Client: The target is a SirA family protein from Pasteurellaceae. Its site spans a loop and neighbouring helices, and the binder is an antibody Fv.

Target: MDYQLNLTKYLCPLPIVMTKRAMMELAVGDSLTLDMNHSTSMRDIRQLCEQLNYSLTLLENSDKHFKLRIQK

Starting binder: VH: QVQLVQSGAEVKKPGASVKVSCKASGYTSTDIFDNWVRQAPRQGLEWMGMISLNFRFTHYAQKFKDRVTMTRDTSTSTVYMELSSLRSEDTAVYYCARFNVENLRYIYIDYWGQGTLVTVSS VL: DIVMTQTPLSLSVTPGQPASISCRSSESLRFSEDSTALYWYLHKPGQPPQLLIYLVSNRFSGVPDRFSGSGSGTDFTLKISRVEAEDVGVYYCMQSVQDPWTFGGGTKVEIK

Backbone model:
């Protein structure tokens, strides 16, 4: 299953914590698609994914927001 | 109540490095972030970045990203900040400061260490 | 970087009298429809800084109700309704809406 989480109204480091908590509830094979504002950098999400052995894909990047997918 | 105890004052020469420790006691649960903030003489406070104690996450302010390294030792509830290539303008009191994110609605720094004076003199 | 400008730089206040400290940011500190990332800290001599007010107007646990915060957008105020001797120190506003988090230059409060 692909799940979606809109974090565009949260500031660093809240999106990192919220992403971590959401991924812990997913089953292996599930994915999470995230929207974020630029207060949270791509590097911050990459750190999370590397530590938890998830794959990370950048889907969109605009001036205001970016969209990622994390595969469990 | 949470206490943050920092390592003692240090005197360094330009070009050296300094590593300041910050040990927590009294409270160690959950998602906790330690921040480093400094205050140069007769100046205001300057945020340097943060590290998660229980989750391996670091975020450095752009100004310091090439010279600062933050690490942790979860077994002793201790975080470290190392600043390299020291210059005289790095003379400051360095504080560790903590918040947790158990309440995802609010983020604020609510606990501070006693400060560590780092003097850089030539 | 967001510049935080505090006025006045210092206050000398008779005990029991009110005090007011202004903080102005170079950019809006609003990050959602109803939330603004503005904080007030007090740095007493010989002690680490302590949190007084979070998110513009919310008093941190244990902070006396003589402290109140207000403002919106780029203009914020900390008020002390009756200054006491224990309120001496340097007051800082701080923003966390944008990296790096930045502090104001401080307002020193003294008792005369």
């Amino acid at each position: 299953m692909d799940y979606q989480l809109n974090l565009t109204k949260y500031l660093c480091p809240l999106p990192i914590v919220m992403t971590k908590r959401a991924m812990m509830e997913l089953a292996v094979g599930d994915s999470l698609t995230l929207d974020m504002n630029h207060s949270t950098s791509m590097r911050d999400i990459r750190q999370l994914c590397e530590q938890l052995n998830y794959s990370l894909t950048l889907l969109e990047n605009s001036d205001k927001h970016f969209k990622l997918r994390i595969q469990k | 109540q949470v206490q943050l105890v920092q390592s003692g004052a240090e005197v360094k020469k330009p070009g050296a490095s300094v590593k300041v420790s910050c040990k927590a006691s009294g409270y160690t649960s959950t998602d906790i972030f330690d921040n480093w903030v400094r205050q140069a003489p007769r100046q205001g406070l300057e945020w340097m970045g943060m590290i998660s104690l229980n989750f391996r996450f670091t975020h450095y302010a752009q100004k310091f990203k090439d010279r600062v390294t933050m690490t942790r030792d979860t077994s002793t509830s201790t975080v470290y900040m190392e600043l390299s290539s020291l210059r005289s303008e790095d003379t400051a009191v360095y504080y560790c400061a903590r918040f947790n994110v158990e309440n995802l609605r609010y983020i604020y720094i609510d606990y501070w260490g006693q400060g560590t004076l780092v003097t850089v003199s030539s | 970087d967001i510049v935080m400008t505090q006025t006045p730089l210092s206050l000398s206040v008779t005990p029991g009298q009110p005090a007011s400290i202004s903080c102005r940011s170079s950019e809006s500190l609003r990050f959602s429809e109803d939330s603004t990332a503005l904080y007030w800290y007090l740095h007493k001599p010989g002690q680490p800084p302590q949190l007084l007010i979070y998110l513009v107007s919310n008093r941190f646990s244990g902070v006396p109700d003589r402290f109140s915060g207000s403002g919106s957008g780029t203009d914020f105020t900390l008020k002390i309704s009756r200054v006491e001797a224990e309120d001496v120190g340097v007051y800082y506003c701080m923003q966390s809406v944008q990296d790096p988090w930045t502090f104001g230059g401080g307002t020193k409060v003294e008792i005369k």

Consultant: Every structure and change in binding here comes from computation, not experiment. Numbering runs sequentially along each chain.

Client: What happens on changing heavy isoleucine 107 to aspartate? It rests against target Leu14.

Consultant: Computed binding holds level, so the start remains our reference, the best design so far and the base for each replacement. Aspartate makes no lasting contact, suggesting that this packing is dispensable.

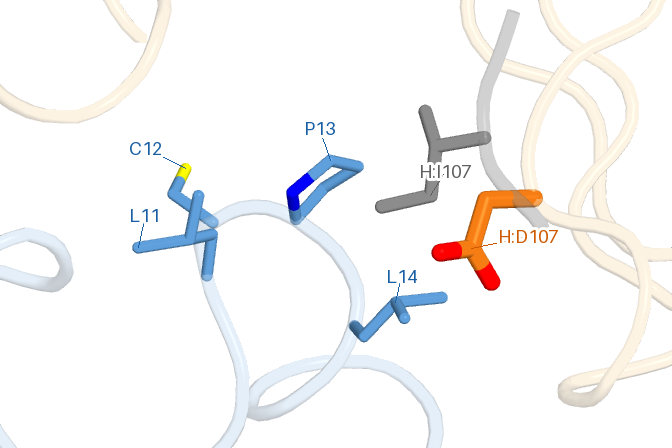
Heavy isoleucine 107 to aspartate near target Pro13 and Leu14, with the old side chain gray, the new orange and the target blue. Each close-up shows one of several predicted models, with close polar atoms joined by dashes; the text counts only contacts that most of the models share.

Client: And heavy histidine 59 to tyrosine? Histidine hydrogen-bonds to target Asp44.

Consultant: The modelled interaction gets weaker. This design cannot be placed reliably, so blaming the loss of that bond is only a guess.

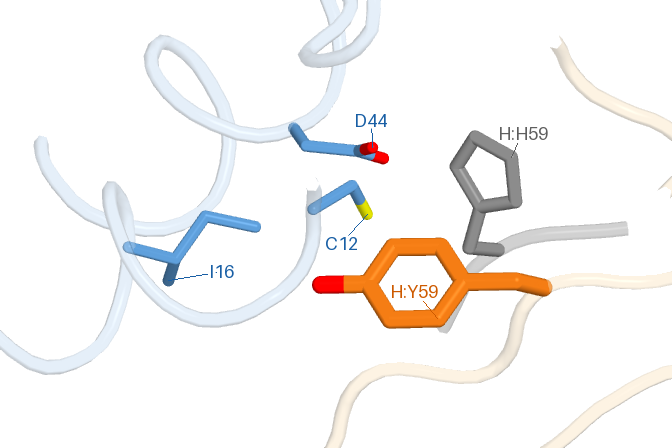
Heavy histidine 59 to tyrosine, with target Cys12, Ile16 and Asp44.

Client: What about heavy phenylalanine 99 to leucine, against target Pro13?

Consultant: Computed binding goes up, and this becomes the reference. Leucine still meets Pro13, although heavy Val101 loses target Val17. A smaller nonpolar group may fit the proline more comfortably.

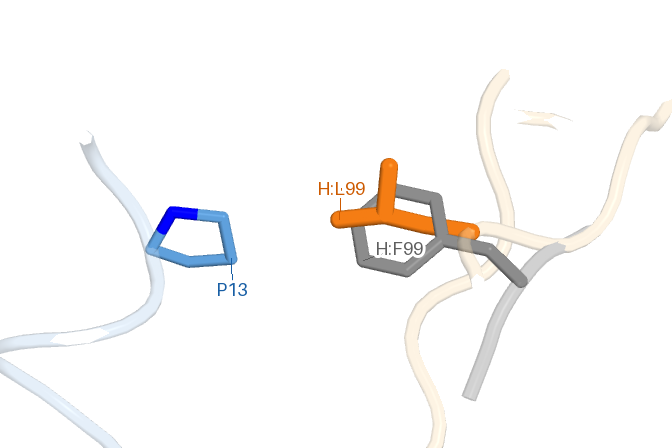
Heavy phenylalanine 99 to leucine, beside target Pro13.

Client: Take heavy phenylalanine 55 to leucine with light serine 32 to asparagine. The phenylalanine touches target Ile16 and Lys20, the serine target Lys9.

Consultant: The modelled interaction gets much stronger, and both replacements enter the reference. Leucine grazes target Ile16, Lys20, Leu48 and Gln51, while asparagine adds a hydrogen bond to Lys9's backbone. Heavy Asn54 gains a backbone bond to target Gln51, and heavy Phe57 reaches target Cys12 and Pro13, though heavy Thr58 loses target Gln47. Either replacement could be responsible.

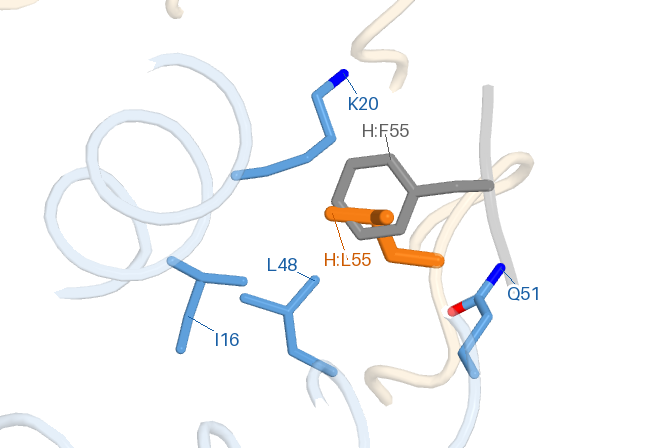
Heavy phenylalanine 55 to leucine, among target Ile16, Lys20, Leu48 and Gln51.

Client: How about heavy glutamate 102 to tryptophan? The glutamate has no consistent target partner.

Consultant: Computed binding goes down sharply. Tryptophan finds no partner either, and heavy Thr58 loses a backbone bond to target Arg43. The contacts explain little, though losing negative charge near target Arg21 might matter.

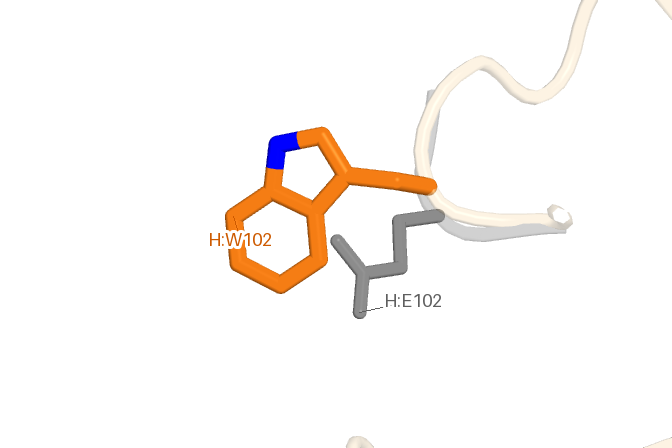
Heavy glutamate 102 to tryptophan, with no target residue near enough to draw.

Client: And heavy valine 101 to isoleucine, where valine leans on target Leu14?

Consultant: The modelled interaction gets much weaker. Isoleucine keeps Leu14, but heavy His59 stops packing against target Asp44. Perhaps even one extra carbon disturbs the fit.

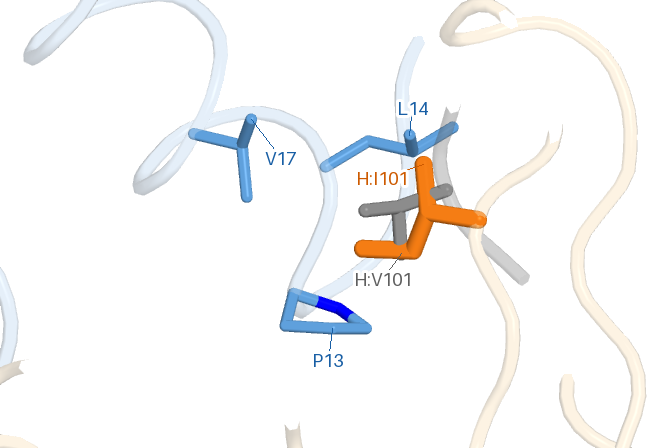
Heavy valine 101 to isoleucine, near target Pro13, Leu14 and Val17.

Client: What of heavy threonine 58 to alanine? Threonine makes that backbone bond to target Arg43.

Consultant: Computed binding goes down. Alanine only brushes Arg43, and heavy His59 loses its packing against target Asp44. Threonine's branched side chain may hold this stretch in position.

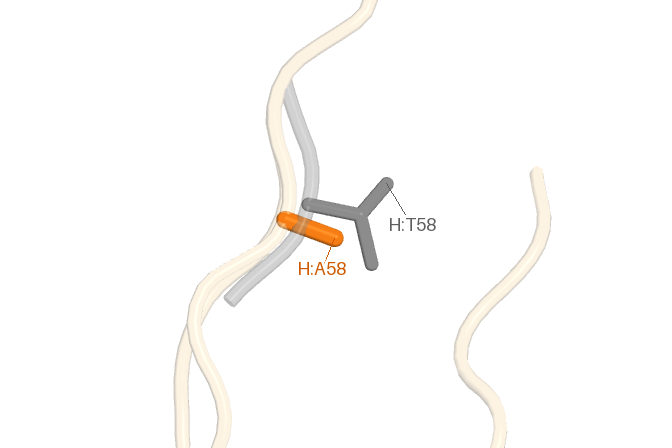
Heavy threonine 58 to alanine, with no target residue within drawing range.

Client: Suppose we change heavy phenylalanine 33 to tyrosine, over target Pro13 and Val17.

Consultant: That makes the modelled interaction far weaker. Both contacts persist, but heavy Phe57 leaves target Cys12 and Pro13. The added hydroxyl probably sits poorly in this nonpolar patch.

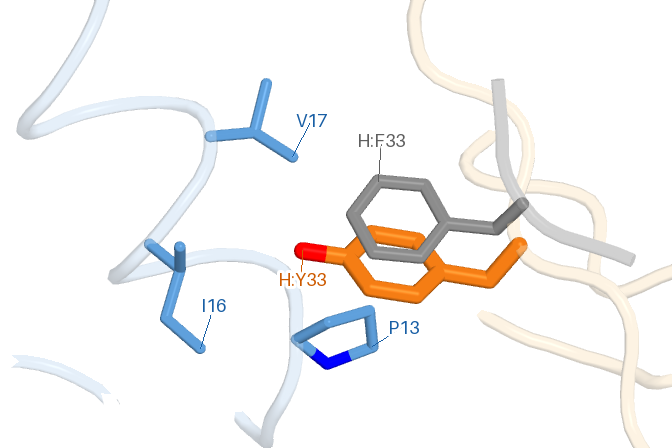
Heavy phenylalanine 33 to tyrosine, with target Pro13, Ile16 and Val17.

Client: And heavy methionine 50 to tryptophan? Methionine also touches target Pro13.

Consultant: Computed binding goes down steeply. Tryptophan meets target Ile16 and Asp44 instead. Despite some new contacts elsewhere, heavy Asn54 loses its bond to target Gln51 and heavy Arg56 its packing there. The rigid bulk likely displaces its neighbours.

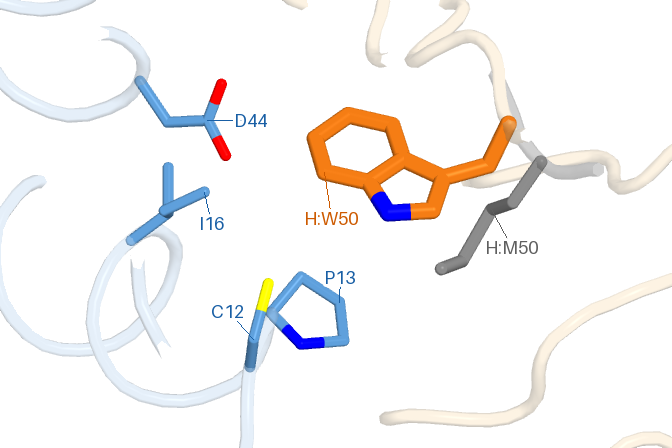
Heavy methionine 50 to tryptophan, among target Cys12, Pro13, Ile16 and Asp44.

Client: Consider heavy phenylalanine 57 to arginine with light phenylalanine 31 to tyrosine. The former covers target Cys12, Pro13, Ile16 and Asp44, the latter target Leu11.

Consultant: The modelled interaction gets much weaker, and the antibody sits differently. Arginine forms a salt bridge with target Asp44, bonds to Ser39's backbone and touches Ser41. Tyrosine moves to target Tyr10, Leu14 and Met18. These contacts apparently cannot replace the original packing, but this design cannot separate the replacements.

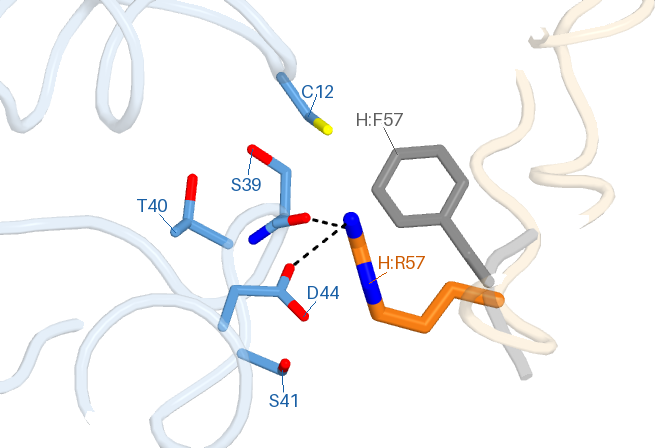
Heavy phenylalanine 57 to arginine near target Ser39, Ser41 and Asp44, with the old binder overlaid on the new pose.

Client: From those same contacts, what about heavy phenylalanine 57 to tyrosine with light phenylalanine 31 to valine?

Consultant: Computed binding is about unchanged, and the reference stands. Tyrosine keeps all but target Cys12, and valine keeps Leu11. New backbone bonds from heavy Val101 and Glu102 to target Arg21 may offset bonds lost at target Arg43 and Asp44.

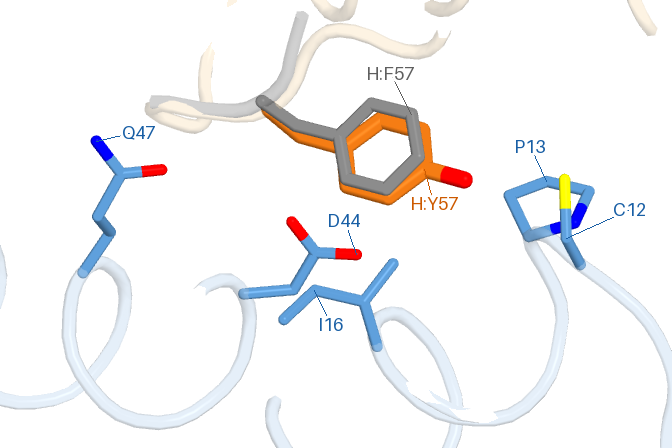
Heavy phenylalanine 57 to tyrosine, beside target Pro13, Ile16 and Asp44.

Client: And heavy leucine 55 to valine with light phenylalanine 31 to methionine? Leucine skims the target's helices, while phenylalanine contacts its Leu11.

Consultant: Here the modelled interaction gets weaker. Valine settles against target Lys20, Leu48 and Gln51, but methionine leaves Leu11 and merely grazes Lys9. Hydrogen bonds shift much as in the previous design, so losing Leu11 may matter, though neither replacement is isolated.

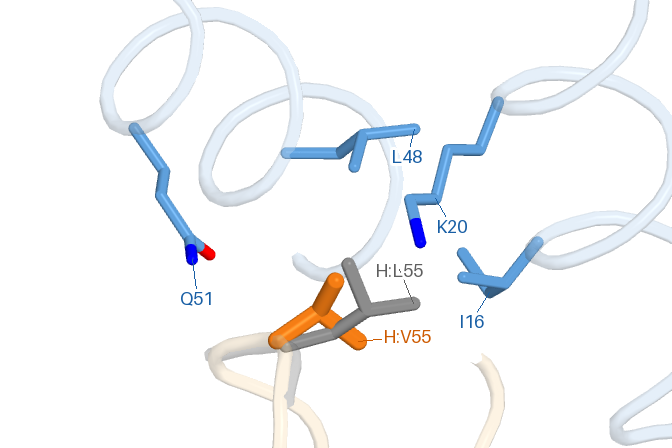
Heavy leucine 55 to valine, among target Ile16, Lys20, Leu48 and Gln51.

Client: What does heavy valine 101 to tryptophan do at its contact with target Leu14?

Consultant: It sends computed binding far down. Tryptophan meets target Pro13, the antibody shifts, and heavy Asp31 loses target Val17 and its salt bridge to Lys20. As with isoleucine, space seems limiting.

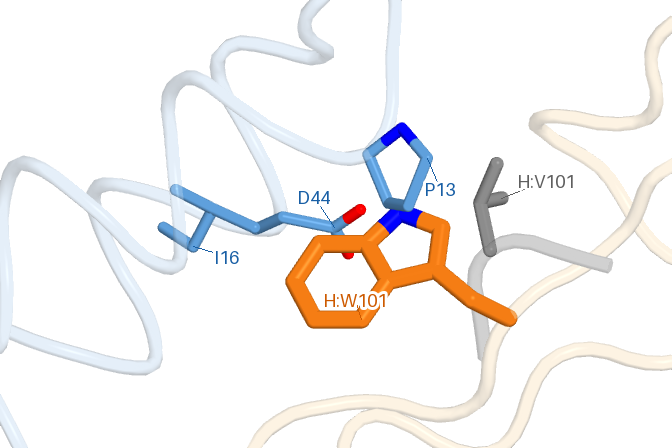
Heavy valine 101 to tryptophan near target Pro13, Ile16 and Asp44, with the old binder overlaid on the new pose.

Client: How about light aspartate 99 to glutamate? Aspartate has no stable target contact.

Consultant: The modelled interaction gets stronger, making this the reference. The longer side chain just reaches target Cys12, while heavy Thr58 loses target Arg43 and heavy Leu104 loses target Val17. These contacts do not explain the gain.

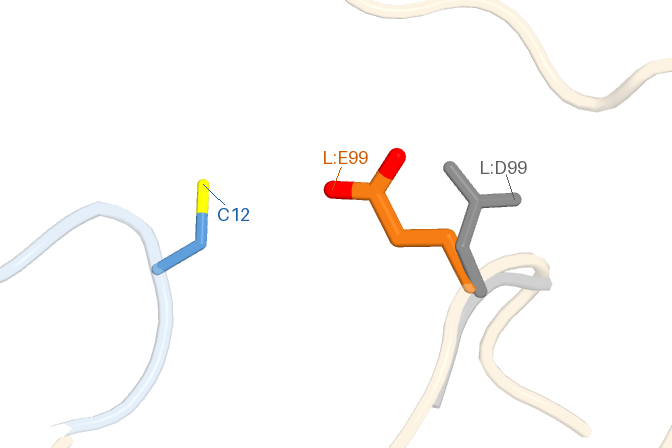
Light aspartate 99 to glutamate, beside target Cys12.

Client: And light phenylalanine 31 to tyrosine alone, against target Leu11?

Consultant: Computed binding hardly moves, so the reference stays. Tyrosine retains Leu11, and heavy Leu104 regains target Val17. This points to arginine at heavy 57 as the likelier problem in the earlier pair.

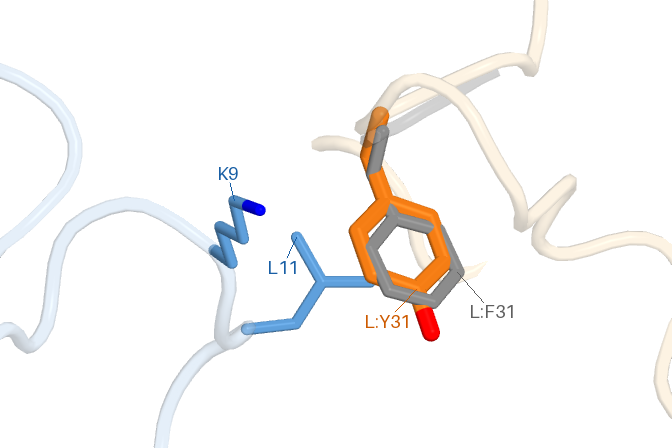
Light phenylalanine 31 to tyrosine, with target Lys9 and Leu11.

Client: Which design is best overall?

Consultant: The one with heavy Leu55 and Leu99 plus light Asn32 and Glu99. Its computed binding is far above the start's, and its interface is confidently predicted.

Its sequence: VH: QVQLVQSGAEVKKPGASVKVSCKASGYTSTDIFDNWVRQAPRQGLEWMGMISLNLRFTHYAQKFKDRVTMTRDTSTSTVYMELSSLRSEDTAVYYCARLNVENLRYIYIDYWGQGTLVTVSS VL: DIVMTQTPLSLSVTPGQPASISCRSSESLRFNEDSTALYWYLHKPGQPPQLLIYLVSNRFSGVPDRFSGSGSGTDFTLKISRVEAEDVGVYYCMQSVQEPWTFGGGTKVEIK

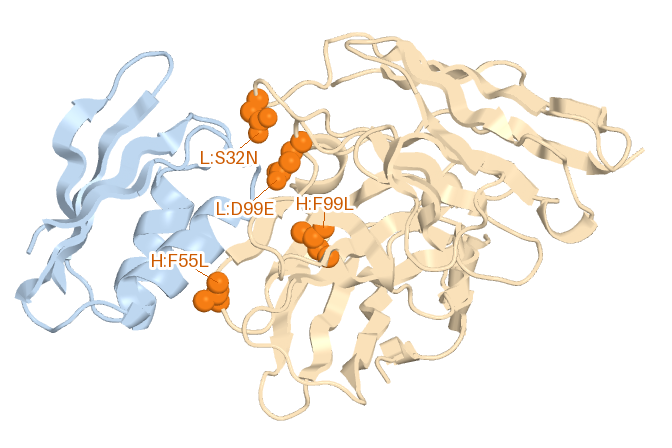
The whole complex, with the target pale blue, the binder pale orange and side chains differing from the start as orange spheres.

Client: So what does this target want?

Consultant: The predictions favor nonpolar cover around target Pro13 and Leu14: rings at heavy 33 and 57, methionine at 50, leucine at 99 and compact valine at 101. Light 31 appears more tolerant, provided it reaches target Leu11.

Around that core, they favor acidic heavy Asp31 and Glu102 facing the target's Lys20 and Arg21 patch, heavy His59 bonding to target Asp44, threonine at heavy 58 and glutamate at light 99. Heavy Leu55 and light Asn32 are supported as a pair. They disfavor extra bulk at heavy 50, 101 and 102, tyrosine at heavy 33 or 59, and probably arginine at heavy 57.